Q: The target is an FkbM family methyltransferase from Campylobacter hyointestinalis, and the binder is an 89-residue minibinder.

Target sequence: MFSYSIDELIGKYNFDIPNYIKIDVDNIEHKIIYGANKTLDSNAVKSIFVELDEKEENTSKVINFLSKKGFVLVEKSHSDMIENGNYKTQFNYIFAR

Starting binder sequence: MSYLRVRGDARVLEITPRGHYAFRHDEDDPDRLRIVAVDDDGRVAPIRVSPGSVFEFAIDDRNRLHIVDRDGRETVVDLSEALRRARIR

Predicted structure:
């Protein structure tokens, strides 16, 4: 489990505020996005790429959180079409402002 | 594996289960990219590649960074190896 939030990376380690954030984690995307609350207030952040599972309760909450930050969904595509013979409910979301 | 296209002076942060990876073009040479990998201990593993000012990138399931420049040339960087070498020092 990664121990640093995005806000901690920016504030504590003096990372440059990114223009693009790509989140490629399993089942904790909401925690990563919420941990960027302060960073996402910066006009420098233009786009967020994240894989979300539409079956998950947290997905709608994450989308709403990003909408309140001024992001809009600009692309939604399947991350994988078929695994074990079943369609996946996981989609790649690209948000932008 | 999903590629993200990056242009100009973009600053990219990618969050994975294995680490945070920050990308930005070098101040002295906009065709060069500085990559900073940060692990749980805050150790930094700097990596330099020269993909040009427009490139696509993705990190695969073996924690390898794939960078494709505008000419289609691919560079592959083993991020786990870079972090491990930095931790030993």
């Amino acid at each position: 489990m990664f121990s640093y939030s995005i806000d901690e990376l920016i504030g504590k380690y003096n990372f440059d505020i990114p223009n693009y954030i790509k989140i490629d984690v399993d089942n904790i995307e909401h925690k990563i996005i919420y941990g960027a609350n302060k960073t996402l207030d910066s006009n420098a952040v233009k786009s967020i790429f994240v894989e979300l599972d539409e079956k998950e309760e947290n997905t709608s909450k994450v989308i709403n959180f990003l909408s309140k930050k001024g992001f809009v969904l600009v692309e939604k595509s399947h991350s994988d079409m078929i695994e074990n013979g079943n369609y996946k409910t996981q989609f790649n979301y690209i948000f932008a402002r | 594996m999903s590629y993200l296209r990056v242009r100009g002076d973009a600053r990219v942060l990618e969050i994975t289960p294995r680490g945070h990876y920050a990308f930005r073009h070098d101040e002295d040479d906009p065709d060069r990219l500085r990559i900073v990998a940060v692990d749980d201990d805050g150790r930094v593993a700097p990596i330099r590649v020269s993909p040009g000012s427009v490139f696509e990138f993705a990190i695969d399931d073996r924690n390898r960074l794939h960078i494709v420049d505008r000419d289609g040339r691919e560079t592959v960087v083993d991020l786990s190896e870079a972090l491990r070498r930095a931790r030993i020092r």

A: All structures and binding changes here come from computation, not from measurement.

Q: What happens when the binder takes S2M/H20D?

A: The pair is predicted to be strongly deleterious. Binder Ser2 originally touches target Phe49 and hydrogen-bonds through its backbone to Lys22, while binder His20 rests against target Phe2 and Leu9. The variant cannot be placed reliably on the target. Aspartate may suit those greasy neighbors poorly, but either swap could be responsible. The starting binder remains the working design.

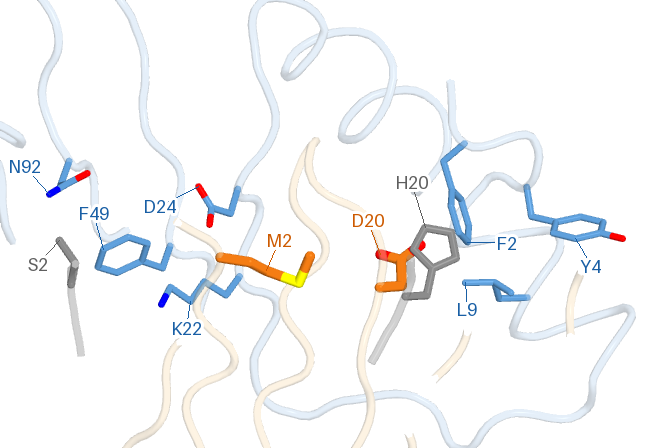
S2M/H20D is laid onto the earlier pose near target Phe2, Leu9, Lys22 and Phe49, with old side chains gray, new ones orange and target residues blue. Each close-up shows one of several predicted models, with close polar atoms joined by dashes; the text follows the consensus of the predictions, so the two can differ.

Q: And R7D/I15V/H20Y?

A: This variant is computed to be favorable and becomes the working design. In the binder's first strand, Val15 keeps isoleucine's contacts with target Ile6 and Ile32 and adds Phe2. In the second strand, binder Tyr20 retains target Phe2 and Leu9, reaches Ile6 and hydrogen-bonds to the Tyr4 backbone. Binder loop position 7 has no lasting contact either way. Better hydrophobic fit is plausible, though no swap can be credited alone.

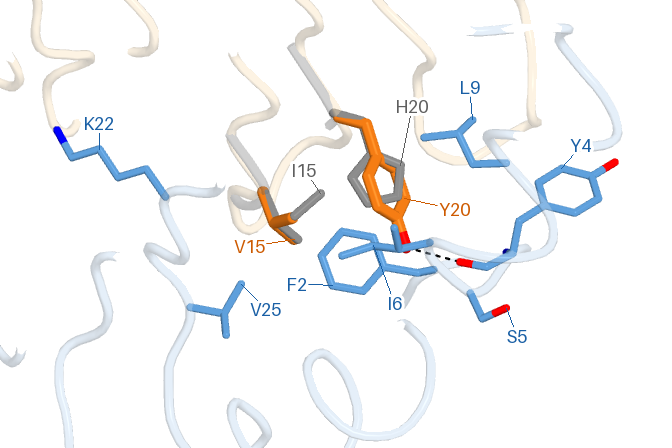
I15V and H20Y are shown with target Phe2, Tyr4, Ile6 and Leu9.

Q: How does L13M/E14R/V15R fare?

A: It is far inferior by the score, and its placement is uncertain. Beforehand, binder Leu13 and Val15 lie against target Ile6 and pair their backbones with the target's strand, while binder Glu14 forms a salt bridge with target Lys22. The arginines would put positive charge beside that lysine and among hydrophobic residues, which may explain the loss.

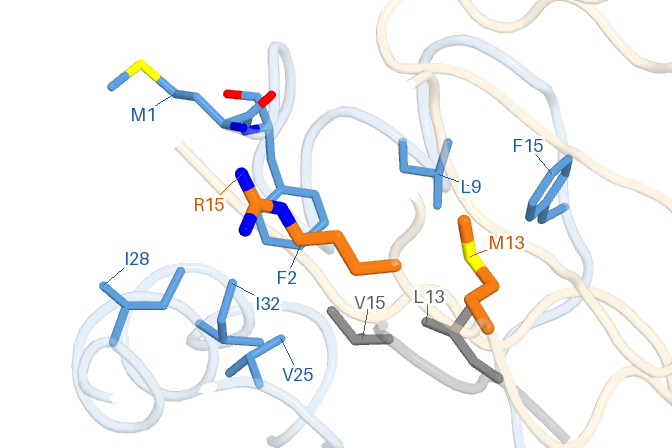
V15R and L13M are laid onto the earlier pose near target Phe2, Leu9, Phe15 and Ile32.

Q: What about E14I/T16I/A58V?

A: Together they are computed to be unfavorable. Binder Ile14 still touches target Lys22 but cannot form the salt bridge. Binder position 16 only grazes the target before and after, and position 58 loses a faint contact with target Lys22. Binder Ser2 also loses its hydrogen bond to that lysine. Which change matters is unresolved.

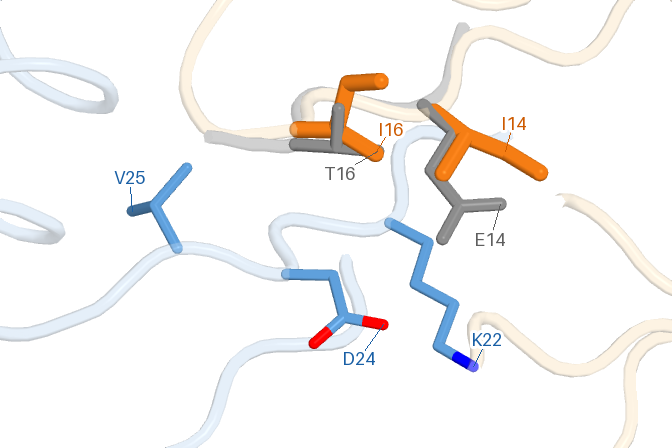
E14I and T16I appear beside target Lys22, Asp24 and Val25.

Q: What does V15Q do alone?

A: It is predicted to be severely deleterious. Binder Gln15 preserves the backbone bonds to target Lys22 and Asp24 and still touches Phe2 and Ile32, but loses Ile6. A polar amide probably pays for shedding water in this hydrophobic site, as arginine would.

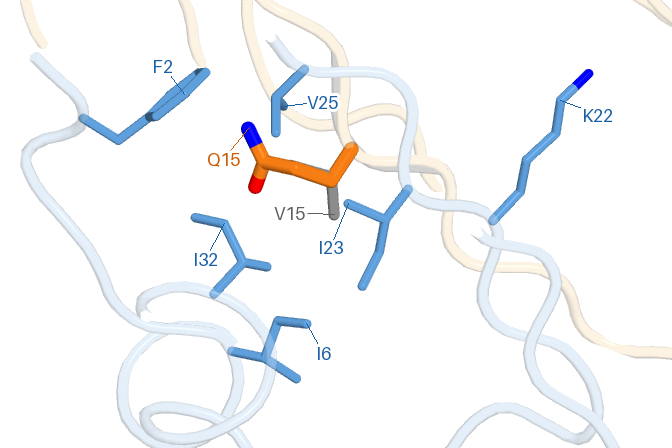
V15Q is shown with target Phe2, Ile6 and Ile32.

Q: How does D40L/P51A compare?

A: It is superior by the score, and both swaps join the working design. Binder Asp40, in a loop, offers a backbone hydrogen bond to target Ser3. Leucine keeps this, adds backbone-to-backbone bonding there and settles against target Phe2. Binder position 51 stays clear of the target. Covering the aromatic ring is the likelier explanation, although the swaps are not separated.

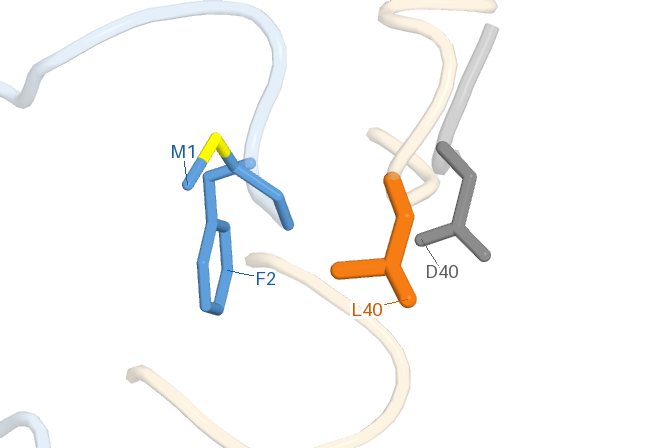
D40L is drawn beside target Met1 and Phe2.

Q: What is the result of L13K?

A: The swap is computed to be highly unfavorable. Like leucine, binder Lys13 touches target Ile6 and Pro18 and bonds to the Tyr20 and Lys22 backbones, though binder Leu40 loses its backbone pairing with target Ser3. With the local contacts so similar, the cost probably comes from burying a charge.

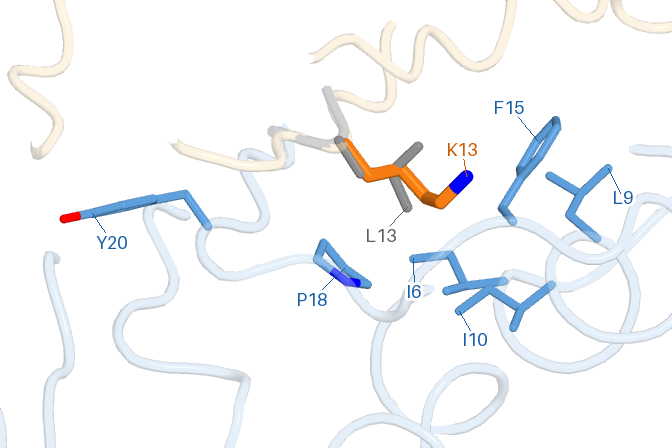
L13K is shown among target Ile6, Leu9, Phe15 and Pro18.

Q: And V6I/A10V/E14D?

A: This combination is inferior by the score. In the loop before the binder's first strand, Ile6 loses valine's contact with target Tyr20, while Val10 keeps that contact and adds target Asn19. Binder Asp14 still touches target Lys22 but makes no salt bridge, perhaps being too short. The swaps cannot be judged individually.

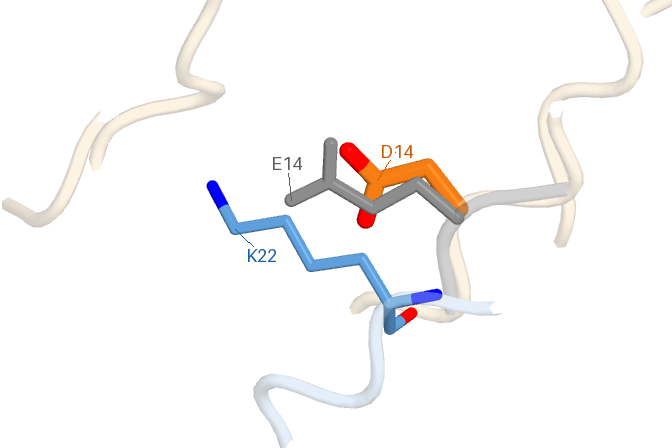
E14D is drawn with target Lys22.

Q: What comes of R11F/V12W?

A: A deleterious effect is predicted. Binder Arg11, in the first strand, lies along target Asp16, Pro18 and Asn19 and hydrogen-bonds to the Ile17 backbone. Phenylalanine keeps the strand pairing but cannot supply that side-chain bond. Binder Trp12 meets target Tyr20 more fully than valine does, while binder Phe57 loses target Lys22. Extra aromatic surface apparently does not repay these losses.

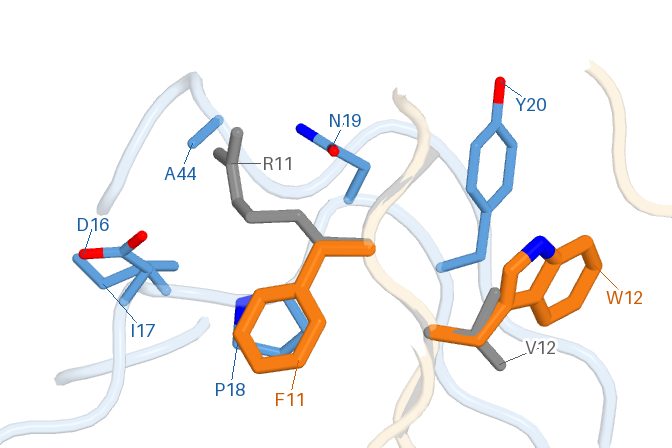
R11F and V12W are shown along target Asp16, Ile17, Pro18, Asn19 and Tyr20.

Q: How does E14W do?

A: Tryptophan is computed to be unfavorable here. It trades the salt bridge for contact with both target Lys22 and Asp24, including a hydrogen bond to the latter. Meanwhile, binder Ser2 loses its interactions with target Lys22, Phe49 and Asn92, suggesting that the bulky ring disturbs the binder's N-terminus.

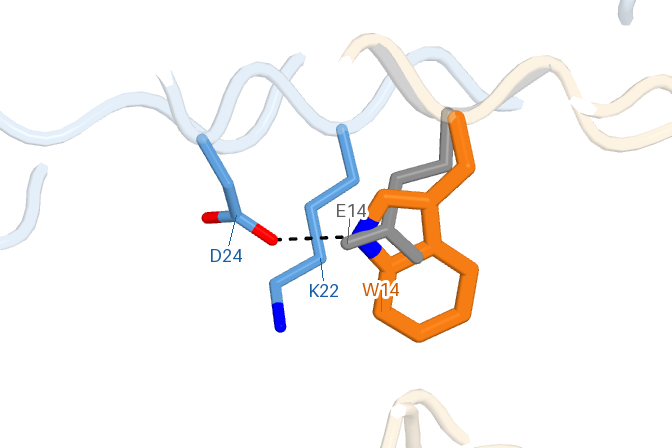
E14W appears beside target Lys22 and Asp24.

Q: What about Y20N/F57L?

A: The pair is predicted to be neutral and is not adopted. Binder Asn20 keeps target Leu9 but gives up Phe2, Ile6 and the bond to Tyr4. Leu57, in the binder's fifth strand, only brushes target Lys22, which phenylalanine contacts well. New contacts from binder Asp7 and Val12 to target Tyr20 may compensate. The binder's tyrosine evidently is not essential.

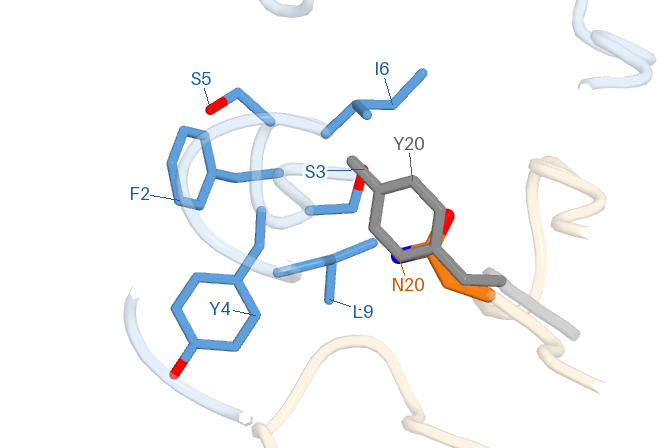
Y20N is shown with target Phe2, Tyr4, Ile6 and Leu9.

Q: What does Y3W bring?

A: It is predicted to be beneficial and enters the working design. Binder Tyr3, in the N-terminal loop, has no persistent contact, and tryptophan merely skims target Lys22 and Phe49. Elsewhere, binder Leu13 gains target Leu9, and binder Tyr20 gains target Tyr4 and a bond to Ser3, although binder Val38 and Leu40 lose interactions. The benefit may be indirect, since the ring's own contacts explain little.

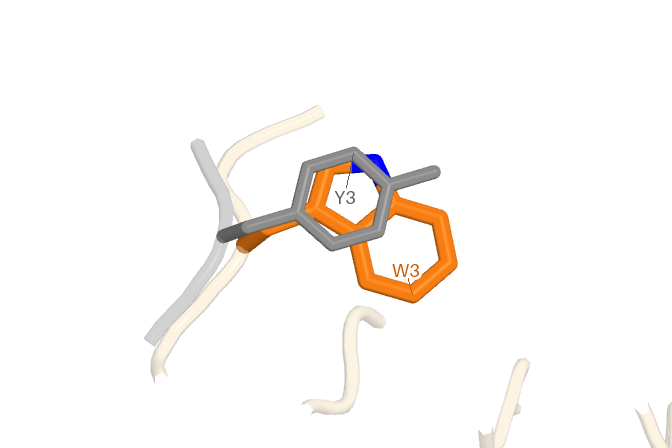
Y3W is shown with no target residue close enough to be drawn.

Q: How does D9E/A22Q/L40I fare?

A: By the score, it is inferior. Binder loop position 9 stays at the fringe of target Asn19. Gln22, in the binder's second strand, keeps alanine's contact with target Phe15 and adds a bond to the Asp16 backbone, while binder Ile40 matches leucine's contacts. However, binder Leu13 loses target Leu9 and binder Val38 loses target Tyr13, hinting at a poorer overall fit.

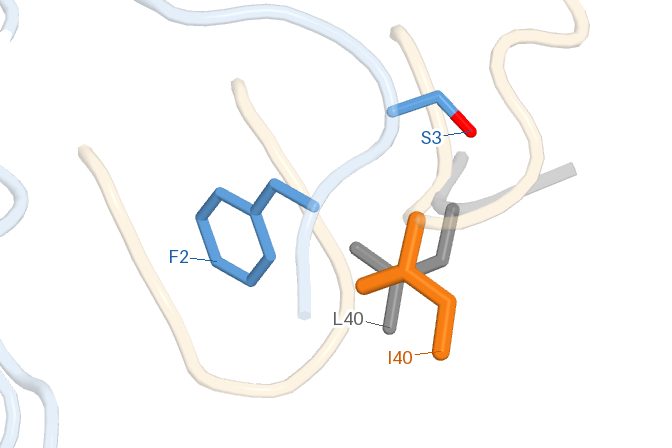
L40I is drawn with target Phe2 and Ser3.

Q: And L4K/R5V/L13F?

A: This variant is computed to be very unfavorable. Binder Lys4 abandons leucine's contacts with target Lys22 and Phe49, and binder Val5 loses arginine's faint touch on target Tyr20. Binder Phe13 adds target Phe15, but binder Ser2's contacts and the Glu14 salt bridge disappear. Crowding at position 13 and charge at position 4 could both contribute.

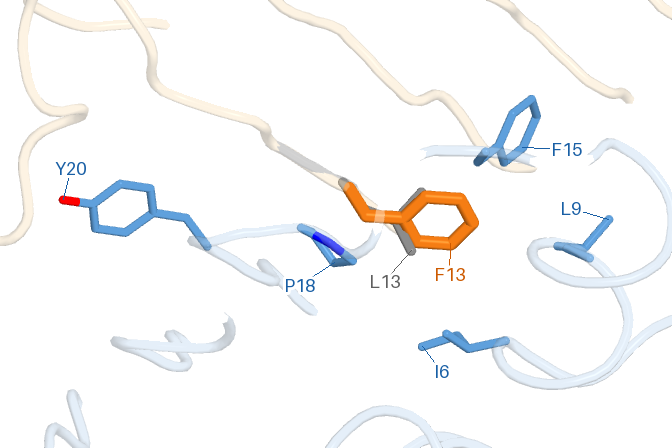
L13F is shown among target Ile6, Leu9, Phe15 and Pro18.

Q: What happens with L13W/L40Y/F57Y?

A: The result is far inferior by the score. Binder Trp13 keeps leucine's partners and extends to target Ile10 and Phe15. Binder Tyr40 adds target Met1 but loses the bond to Ser3, and binder Tyr57 has only glancing contact with target Lys22. The tryptophan may overfill its site, though the other swaps cloud that reading.

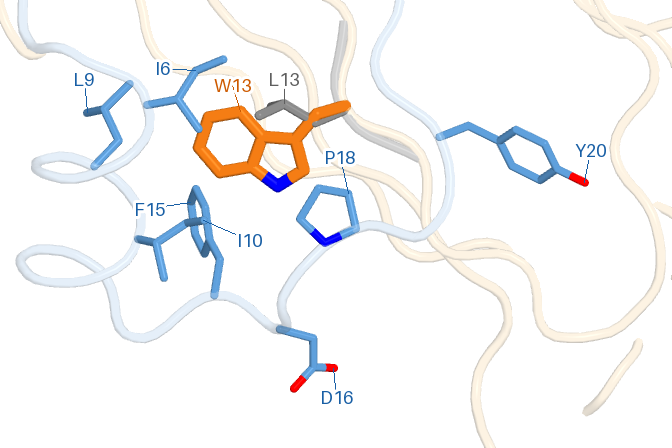
L13W is drawn among target Ile6, Leu9, Ile10, Phe15 and Pro18.

Q: What is the effect of E14V?

A: It is predicted to be neutral, and glutamate stays. Binder Val14 touches target Lys22 without a salt bridge, but also removes a negative charge near target Asp24, and binder Ser2 gains a bond to the lysine. These effects may cancel, so losing the bridge cannot by itself explain the earlier results at this position.

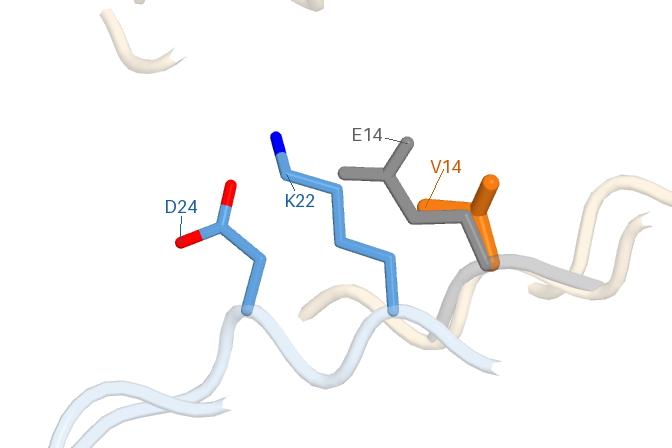
E14V is shown with target Lys22 and Asp24.

Q: And P17A?

A: The swap is computed to make little difference and is not kept. Binder Pro17, in the loop after the first strand, rests against target Val25, whereas alanine lightly touches Phe2, Asp24 and Val25. The proline's contact seems to contribute little.

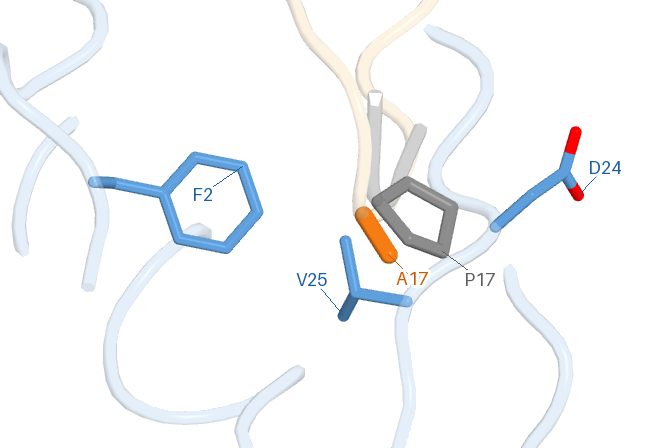
P17A appears near target Phe2, Asp24 and Val25.

Q: How does F57Y do alone?

A: It is predicted to be deleterious. Binder Tyr57 contacts target Lys22 as phenylalanine does, but binder Leu4 loses target Phe49 and binder Val6 loses target Tyr20. The same losses accompany this swap in the earlier combination, so the added hydroxyl may displace the N-terminal loop.

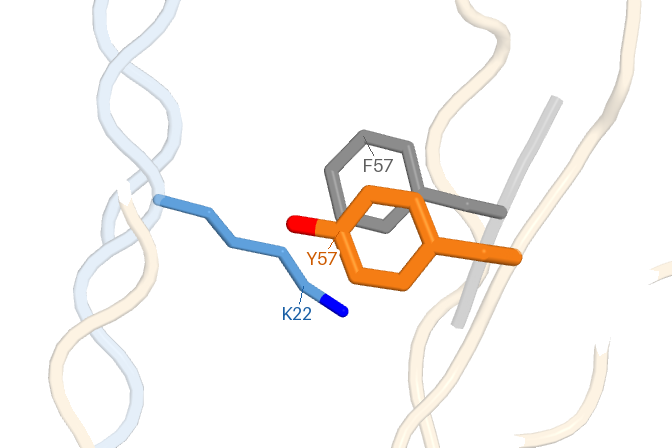
F57Y is drawn beside target Lys22.

Q: Which design comes out best overall?

A: The working design carrying Y3W/R7D/I15V/H20Y/D40L/P51A is far superior to the start by the score, and its interface is predicted with confidence.

Final binder sequence: MSWLRVDGDARVLEVTPRGYYAFRHDEDDPDRLRIVAVDLDGRVAPIRVSAGSVFEFAIDDRNRLHIVDRDGRETVVDLSEALRRARIR

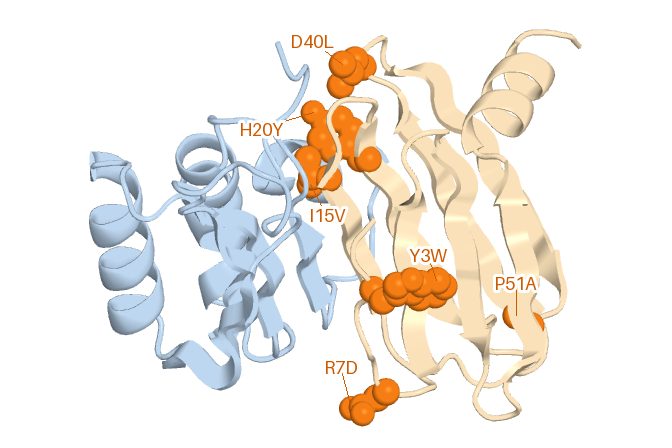
The final complex shows the target in pale blue and the binder in pale orange, with side chains that differ from the start as orange spheres.

Q: What does this target want from a binder?

A: The predictions favor a strand whose backbone, at binder positions 11, 13 and 15, pairs with the target between Asn19 and Asp24. They favor leucine at 13 and a compact hydrophobic residue such as valine at 15, both against target Ile6, with arginine at 11 bonding to the target Ile17 backbone. Around target Phe2, they support leucine at binder 40 and tyrosine at 20, though both arrive with other swaps and the tyrosine appears replaceable.

Near target Lys22 and Phe49, they favor keeping binder Ser2, Leu4 and Phe57 in contact, with tryptophan at 3. Binder position 14 accepts glutamate or valine, and 17 accepts proline or alanine. The predictions argue against charged or polar side chains at 13 and 15, tryptophan at 14, tyrosine at 57 and, less certainly, large rings at 13.